Nanobody design against a Rhodospirillaceae sulfurtransferase

A methionine on a helix marks this site on the sulfurtransferase of a Rhodospirillaceae bacterium. An arginine follows it, and a loop of lysine, alanine and glycine leads into it. The complexes described here are models, so both structures and binding outcomes are predicted rather than measured.

Target sequence: MKSIAPAAALKLITAKTAMMIDVREADEYDYENIPGSLLQSLSFFDAELFPDLKDKTLIIMCKAGMRSAAVIKQLEEVGYSDIYNLEGGIVAWEEAKFETEGKKYEALDYQI

Starting nanobody: EVQLVESGGGLVQAGGSLRLSCVASGIIDDDYGMAWYRQPPGNERDWVATIEDGRPYYADSVKGRFTVSRDNAKNTLYLQMNSLEPEDTATYYCWDNSSKIWGQGTLVTVSS

Structure prediction before any mutation:
Amino acid sequence: MKSIAPAAALKLITAKTAMMIDVREADEYDYENIPGSLLQSLSFFDAELFPDLKDKTLIIMCKAGMRSAAVIKQLEEVGYSDIYNLEGGIVAWEEAKFETEGKKYEALDYQI
Amino acid sequence: EVQLVESGGGLVQAGGSLRLSCVASGIIDDDYGMAWYRQPPGNERDWVATIEDGRPYYADSVKGRFTVSRDNAKNTLYLQMNSLEPEDTATYYCWDNSSKIWGQGTLVTVSS
Repeated sequence: MKSIAPAAALKLITAKTAMMIDVREADEYDYENIPGSLLQSLSFFDAELFPDLKDKTLIIMCKAGMRSAAVIKQLEEVGYSDIYNLEGGIVAWEEAKFETEGKKYEALDYQI
Repeated sequence: EVQLVESGGGLVQAGGSLRLSCVASGIIDDDYGMAWYRQPPGNERDWVATIEDGRPYYADSVKGRFTVSRDNAKNTLYLQMNSLEPEDTATYYCWDNSSKIWGQGTLVTVSS
């Protein structure tokens, strides 16, 4: 299984030469996600319903790399080969101080 | 250093059950999750089940038959395998994502 570090992944996404797929749960994605990533939760994953992206370079990510590894194994079985696991997931992405977005950045609700 | 030791493998007839254990020696970060993989004879290692933050995930081939669970107090990952089929014959490996370590594996043989 191939892996890619956050800095290298950022270069590919910025150059629009790879697509990032977030396989976490929807509430995790809504709270904090990598800008431009597509949500395809492992809990509802179906290789037959997954878009045919075999001609693209894919970076699969989750919190820390484990759920994304499970998705990659299933995609490799159906013929994907240009596919990478984001090393350390969104945790490593944040440690590298790269941009995220989501409800995490919403203003606090102030009460009187 | 962290070590993972799988146990509970053996010979069982089709329709039978086994419970696998994976004991971790050392400190593991339960925020990172653990998984079971298996390698059938002459084949690549396949994903079986993952447990992360109390949420279990299963490969389609084992859903409804296998149950993954974790006892954090004992640093032990379990795989309850029911309704075993000959196709479940493999060496089963434990993976800890926080330490990035595999266990040595435990052999499961399901006879028809």

Numbering is sequential along each chain and follows no antibody scheme. The starting nanobody meets the methionine, target M66, with T50, W95 and N97, and the arginine, target R67, with E52 and Y57. Each trial is compared with the parent, the best design up to that point, and all mutations are in the binder.

Trial 1. Y32D, in CDR1, increases predicted affinity. The tyrosine rests against target A64, whereas the aspartate finds no lasting partner, and binder W95 also eases away from target M66. These losses do not explain the gain. Y32D is carried forward.

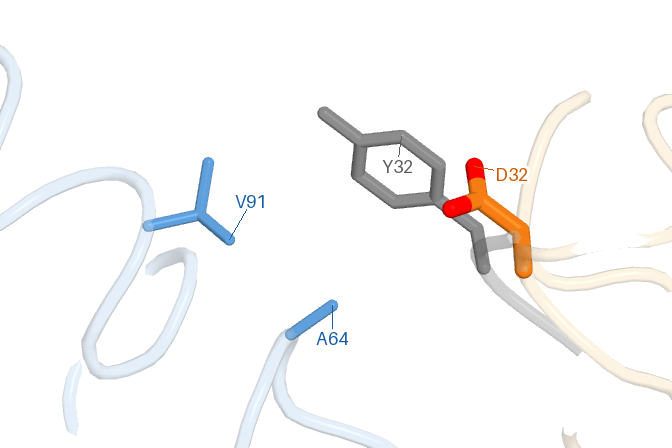
Y32D, with the old side chain in gray, the new one in orange and target A64 and V91 in blue. Throughout, dashed lines are the polar contacts of just the one model drawn; the text goes by what most predictions agree on, which may be fewer bonds.

Trial 2. With A35V, in CDR1, the design is far less likely to bind, by the model. The alanine only grazes target M66, and the valine variant cannot be placed on the target reliably. There may be too little room here for a branched side chain. The parent keeps A35.

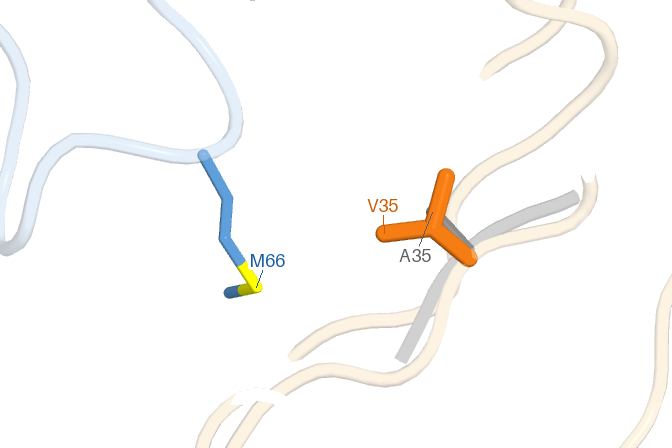
A35V beside target M66.

Trial 3. Computed binding goes up with T50M, in CDR2. Threonine touches only target M66, while the longer methionine also reaches target R67, which may account for the gain. Elsewhere, target K73 trades a hydrogen bond with the backbone of binder R45 for a salt bridge with binder E44, and binder E52 meets target K63. This variant becomes the parent.

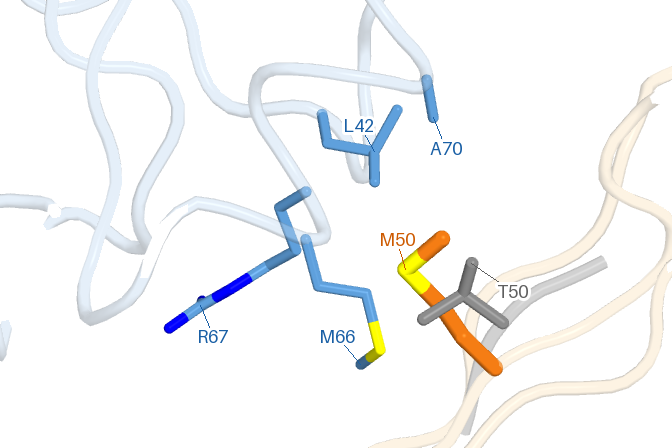
T50M among target L42, M66, R67 and A70.

Trial 4. Y57F, in CDR2, is predicted to stabilize the complex. Removing the hydroxyl costs the hydrogen bonds to target E25 and R67, but the ring still lies against both, and against target L42 and S43. The ring therefore seems to be the useful part, and the hydroxyl's bonds may not repay the cost of taking it out of water. F57 is kept.

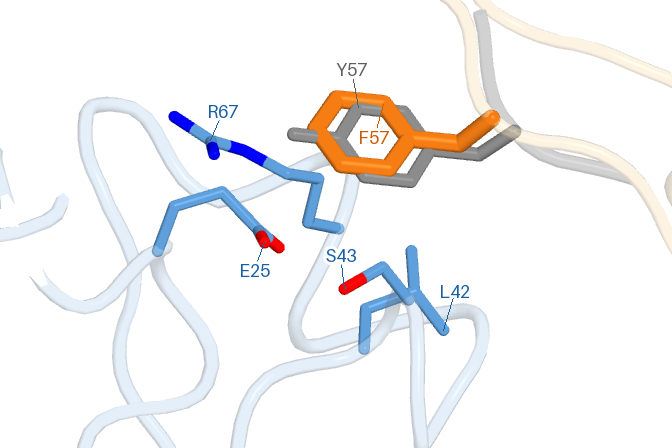
Y57F with target E25, L42, S43 and R67.

Trial 5. D31Q/D32Y/M50D, spanning CDR1 and CDR2, is superior by the score. Binder residue 31 gives up a backbone hydrogen bond to target K63 and settles against target V91. The restored Y32 now lies on target G88, V91 and E95 and hydrogen-bonds to E95, a different patch from the one it touches in the starting design. Binder D50 keeps the contact with target M66 but not R67, which binder W47 picks up, and binder D46 gains a salt bridge to target K73. The new CDR1 footing plausibly helps, though this trial cannot divide the credit. All three mutations enter the parent.

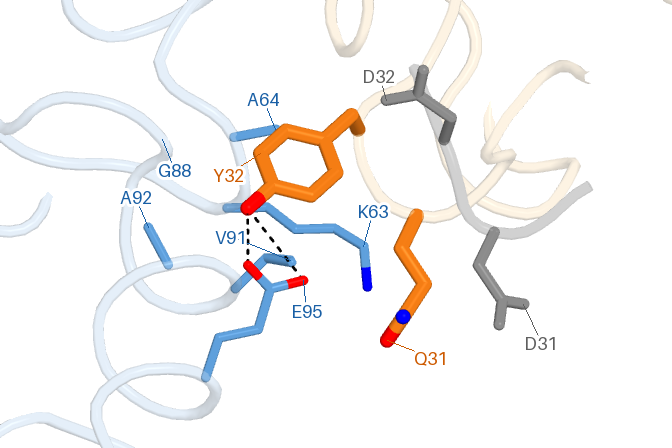
D32Y and D31Q near target K63, G88, V91 and E95, with the old binder laid onto the new pose.

Trial 6. Predicted affinity decreases sharply with Y32W/G33S/D50L. The serine contacts target M66 and the leucine reaches both M66 and R67, but the tryptophan holds none of the tyrosine's contacts, and binder Q31 leaves target V91. Losing that patch is a likely cause, although no single mutation can be blamed. The parent stands.

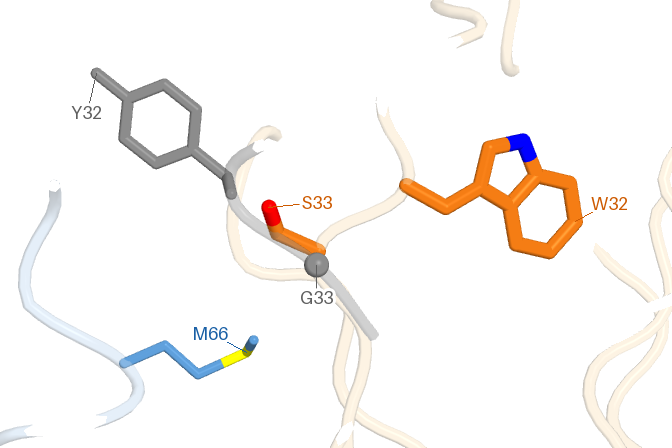
Y32W and G33S near target M66, with the old binder laid onto the new pose.

Trial 7. W95L, in CDR3, is predicted to destabilize the complex severely. In the parent the tryptophan only brushes target M66, yet with leucine no dependable binding arrangement emerges. So light a contact does not explain the loss; the large ring may instead support the nanobody's own binding surface. W95 stays.

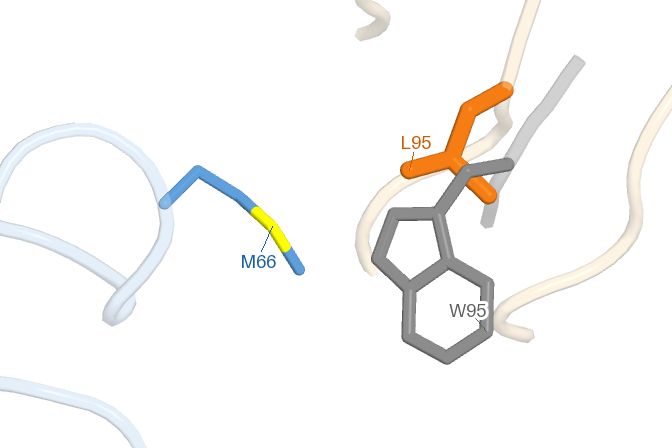
W95L next to target M66.

Trial 8. D50M, which returns methionine to CDR2, is inferior by the score. The methionine touches target R67 as well as M66, but binder W47 loses its contact with R67, and binder Y32 no longer rests on target E95. Methionine outscores threonine in trial 3 yet trails aspartate here, perhaps because its extra reach disturbs neighboring contacts. The parent retains D50.

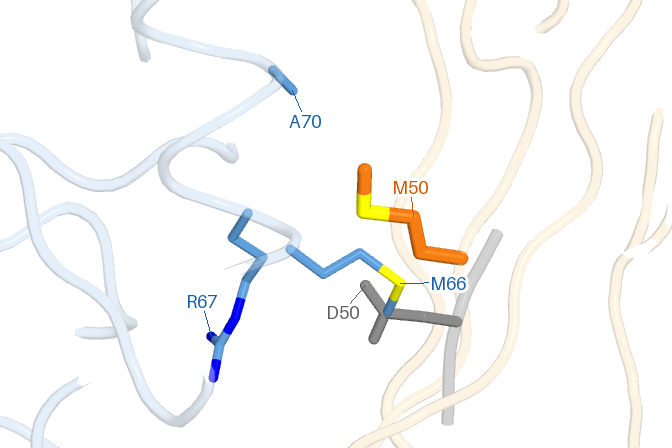
D50M with target M66, R67 and A70.

Trial 9. Computed binding goes down with M34Y, in CDR1. Either side chain makes only marginal contact with target M66. Binder A35 comes against M66, while binder Y32 loses its packing against target E95, suggesting that the bulkier residue acts indirectly by shifting the loop. The mutation is dropped.

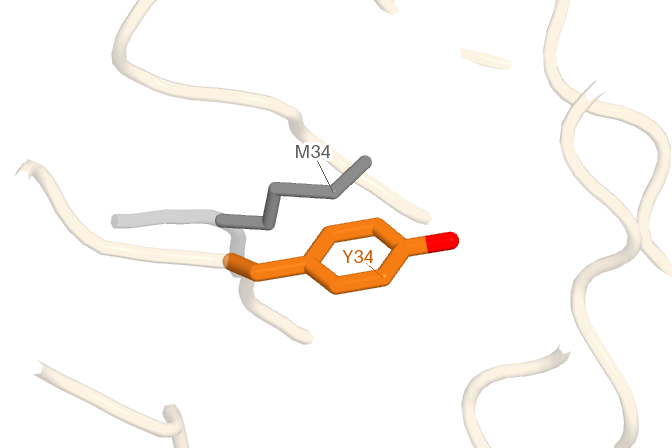
M34Y, with no target residue close enough to be drawn.

Trial 10. A35G/R55N/F57W leaves the design much less likely to bind, by the model. In the parent, R55 forms a salt bridge with target D27 and leans on target E28, F57 lies against target R67, and A35 skims target M66. The variant's placement is too uncertain to give contacts. The lost charge, the larger ring and the more flexible backbone could each contribute, and none is kept.

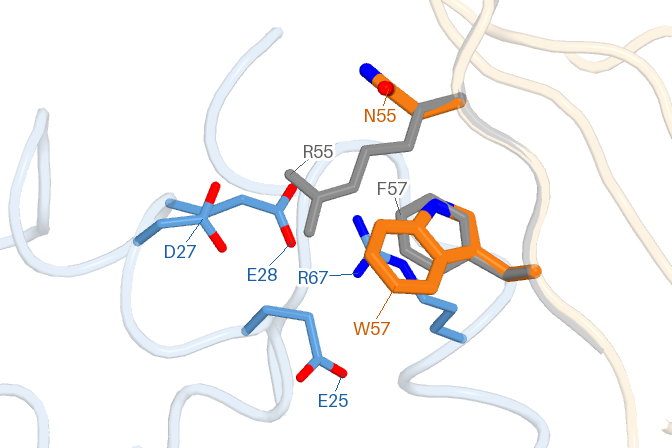
F57W and R55N near target E25, D27, E28 and R67, with the variant laid onto the parent's pose.

Trial 11. Q31Y/F57D/N97V, which alters all three CDRs, is far inferior by the score. It replaces the parent's Q31 on target V91, its F57 on target R67, and its N97, which hydrogen-bonds to the backbone of target A64. Valine has no side-chain group to make that bond, but without a trustworthy model of the complex the effects cannot be separated. The parent is unchanged.

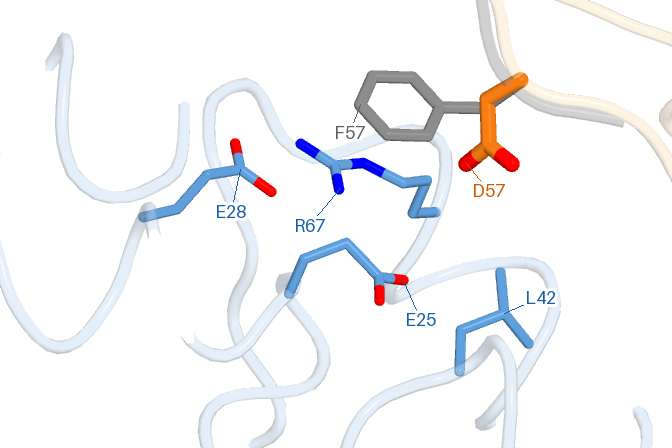
F57D near target E25, E28, L42 and R67, with the variant laid onto the parent's pose.

Trial 12. G33Q, in CDR1, greatly decreases predicted affinity. The glycine sits just within reach of target M66, and the glutamine variant finds no well-defined position on the target. A long side chain may crowd this spot, or the loop may need glycine's backbone freedom. G33 remains.

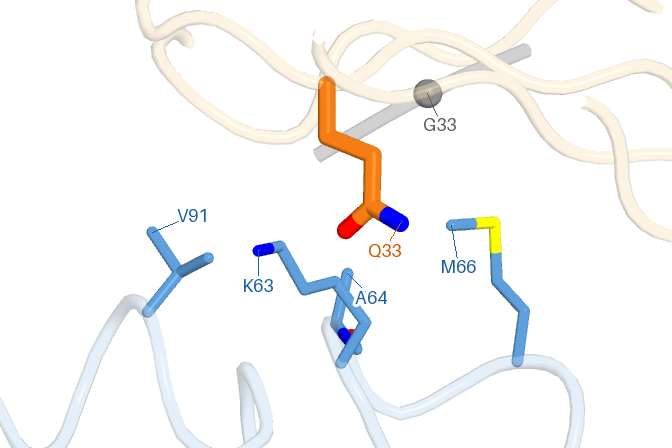
G33Q among target K63, A64, M66 and V91.

Trial 13. With F57L, computed binding goes down steeply. The phenylalanine lies against target R67, while the leucine variant yields no reliable complex. Hydrophobicity alone appears insufficient, probably because a flat ring fits against arginine better than a branched chain does. The parent keeps F57.

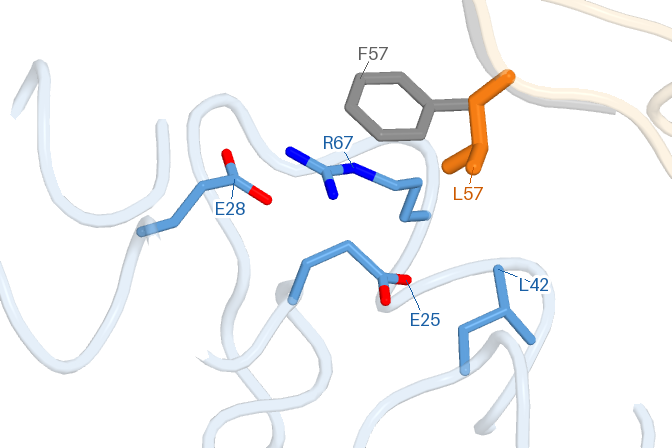
F57L near target E25, E28, L42 and R67, with the variant laid onto the parent's pose.

Trial 14. D53E, in CDR2, leaves predicted affinity about the same. Both acids touch target K63 and form a salt bridge with it, so the flexible lysine presumably accommodates the extra length. D53 stays in the parent.

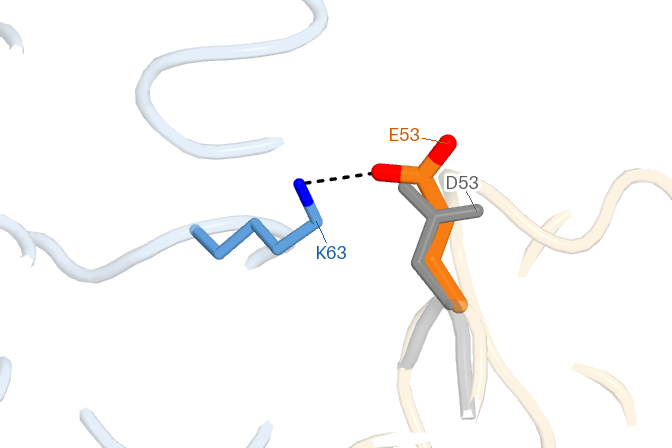
D53E beside target K63.

Trial 15. F57K is predicted to destabilize the complex greatly. The ring on target R67 is gone, and the model cannot settle where the variant sits. Lysine might be repelled by the arginine, although the leucine result suggests that losing the ring is damaging enough. It is not carried forward.

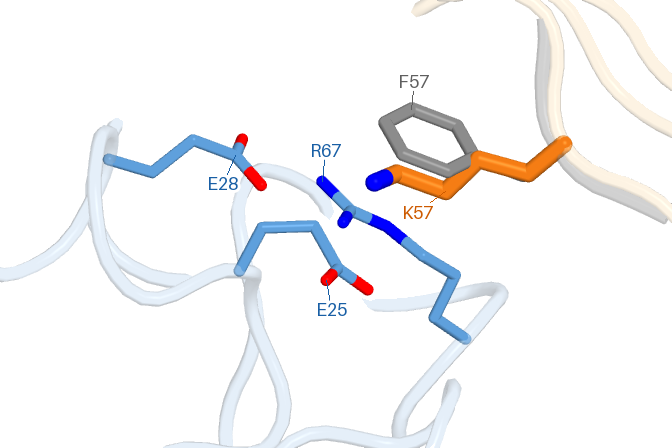
F57K near target E25, E28 and R67, with the variant laid onto the parent's pose.

Trial 16. N97G, in CDR3, makes binding far less likely, by the model. The asparagine hydrogen-bonds to the backbone of target A64 and rests against target M66, whereas glycine holds no persistent contact. Binder Y32 gains a contact with A64, which apparently does not compensate. N97 is retained.

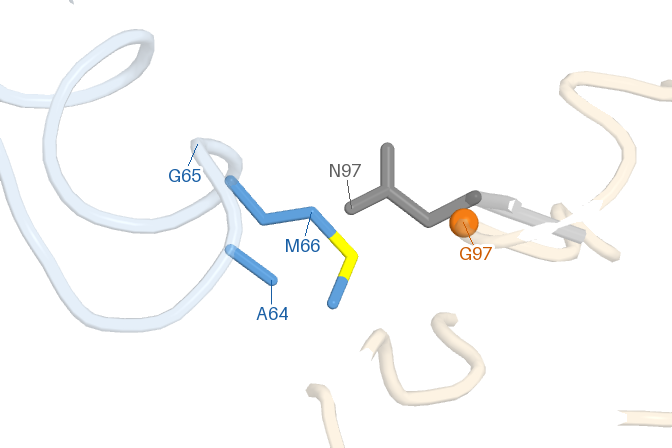
N97G with target A64, G65 and M66.

The best design overall comes from trial 5 and is far superior to the start by the score. Its net mutations are D31Q/T50D/Y57F, and its interface is predicted with confidence.

Final nanobody: EVQLVESGGGLVQAGGSLRLSCVASGIIDDQYGMAWYRQPPGNERDWVADIEDGRPFYADSVKGRFTVSRDNAKNTLYLQMNSLEPEDTATYYCWDNSSKIWGQGTLVTVSS

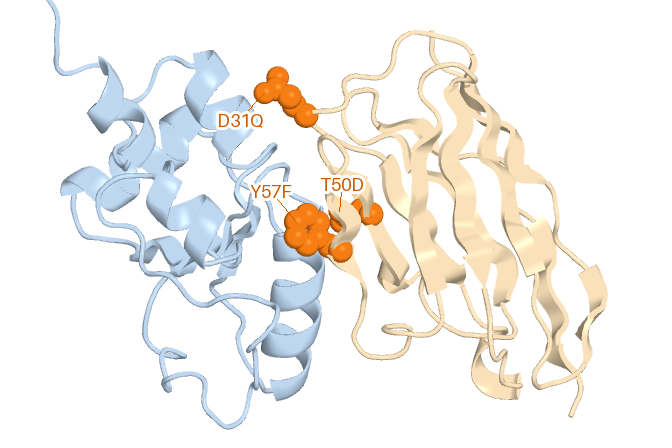
The whole final complex, with the target in pale blue, the binder in pale orange and the side chains that differ from the start as orange spheres.

The predictions favor a binder that surrounds target M66 and R67. On the binder, that means asparagine at 97 to bond with the target's A64 backbone, aspartate over methionine at 50 in the final setting, and phenylalanine at 57 against the arginine. Binder W47 and E52 also contact the arginine, though neither is tested by mutation. Binder Q31 and Y32 extend the interface to the target helix bearing V91 and E95.

Around this core, the modeled charges are largely complementary. Binder E44 and D46 pair with target K73, binder R55 pairs with target D27, and either acid at binder position 53 serves for target K63.

The predictions disfavor leucine or lysine at binder position 57, glycine at 97, and the larger residues tried at 33, 34 and 35. They also favor keeping the tryptophan at 95, despite its slight contact with the target.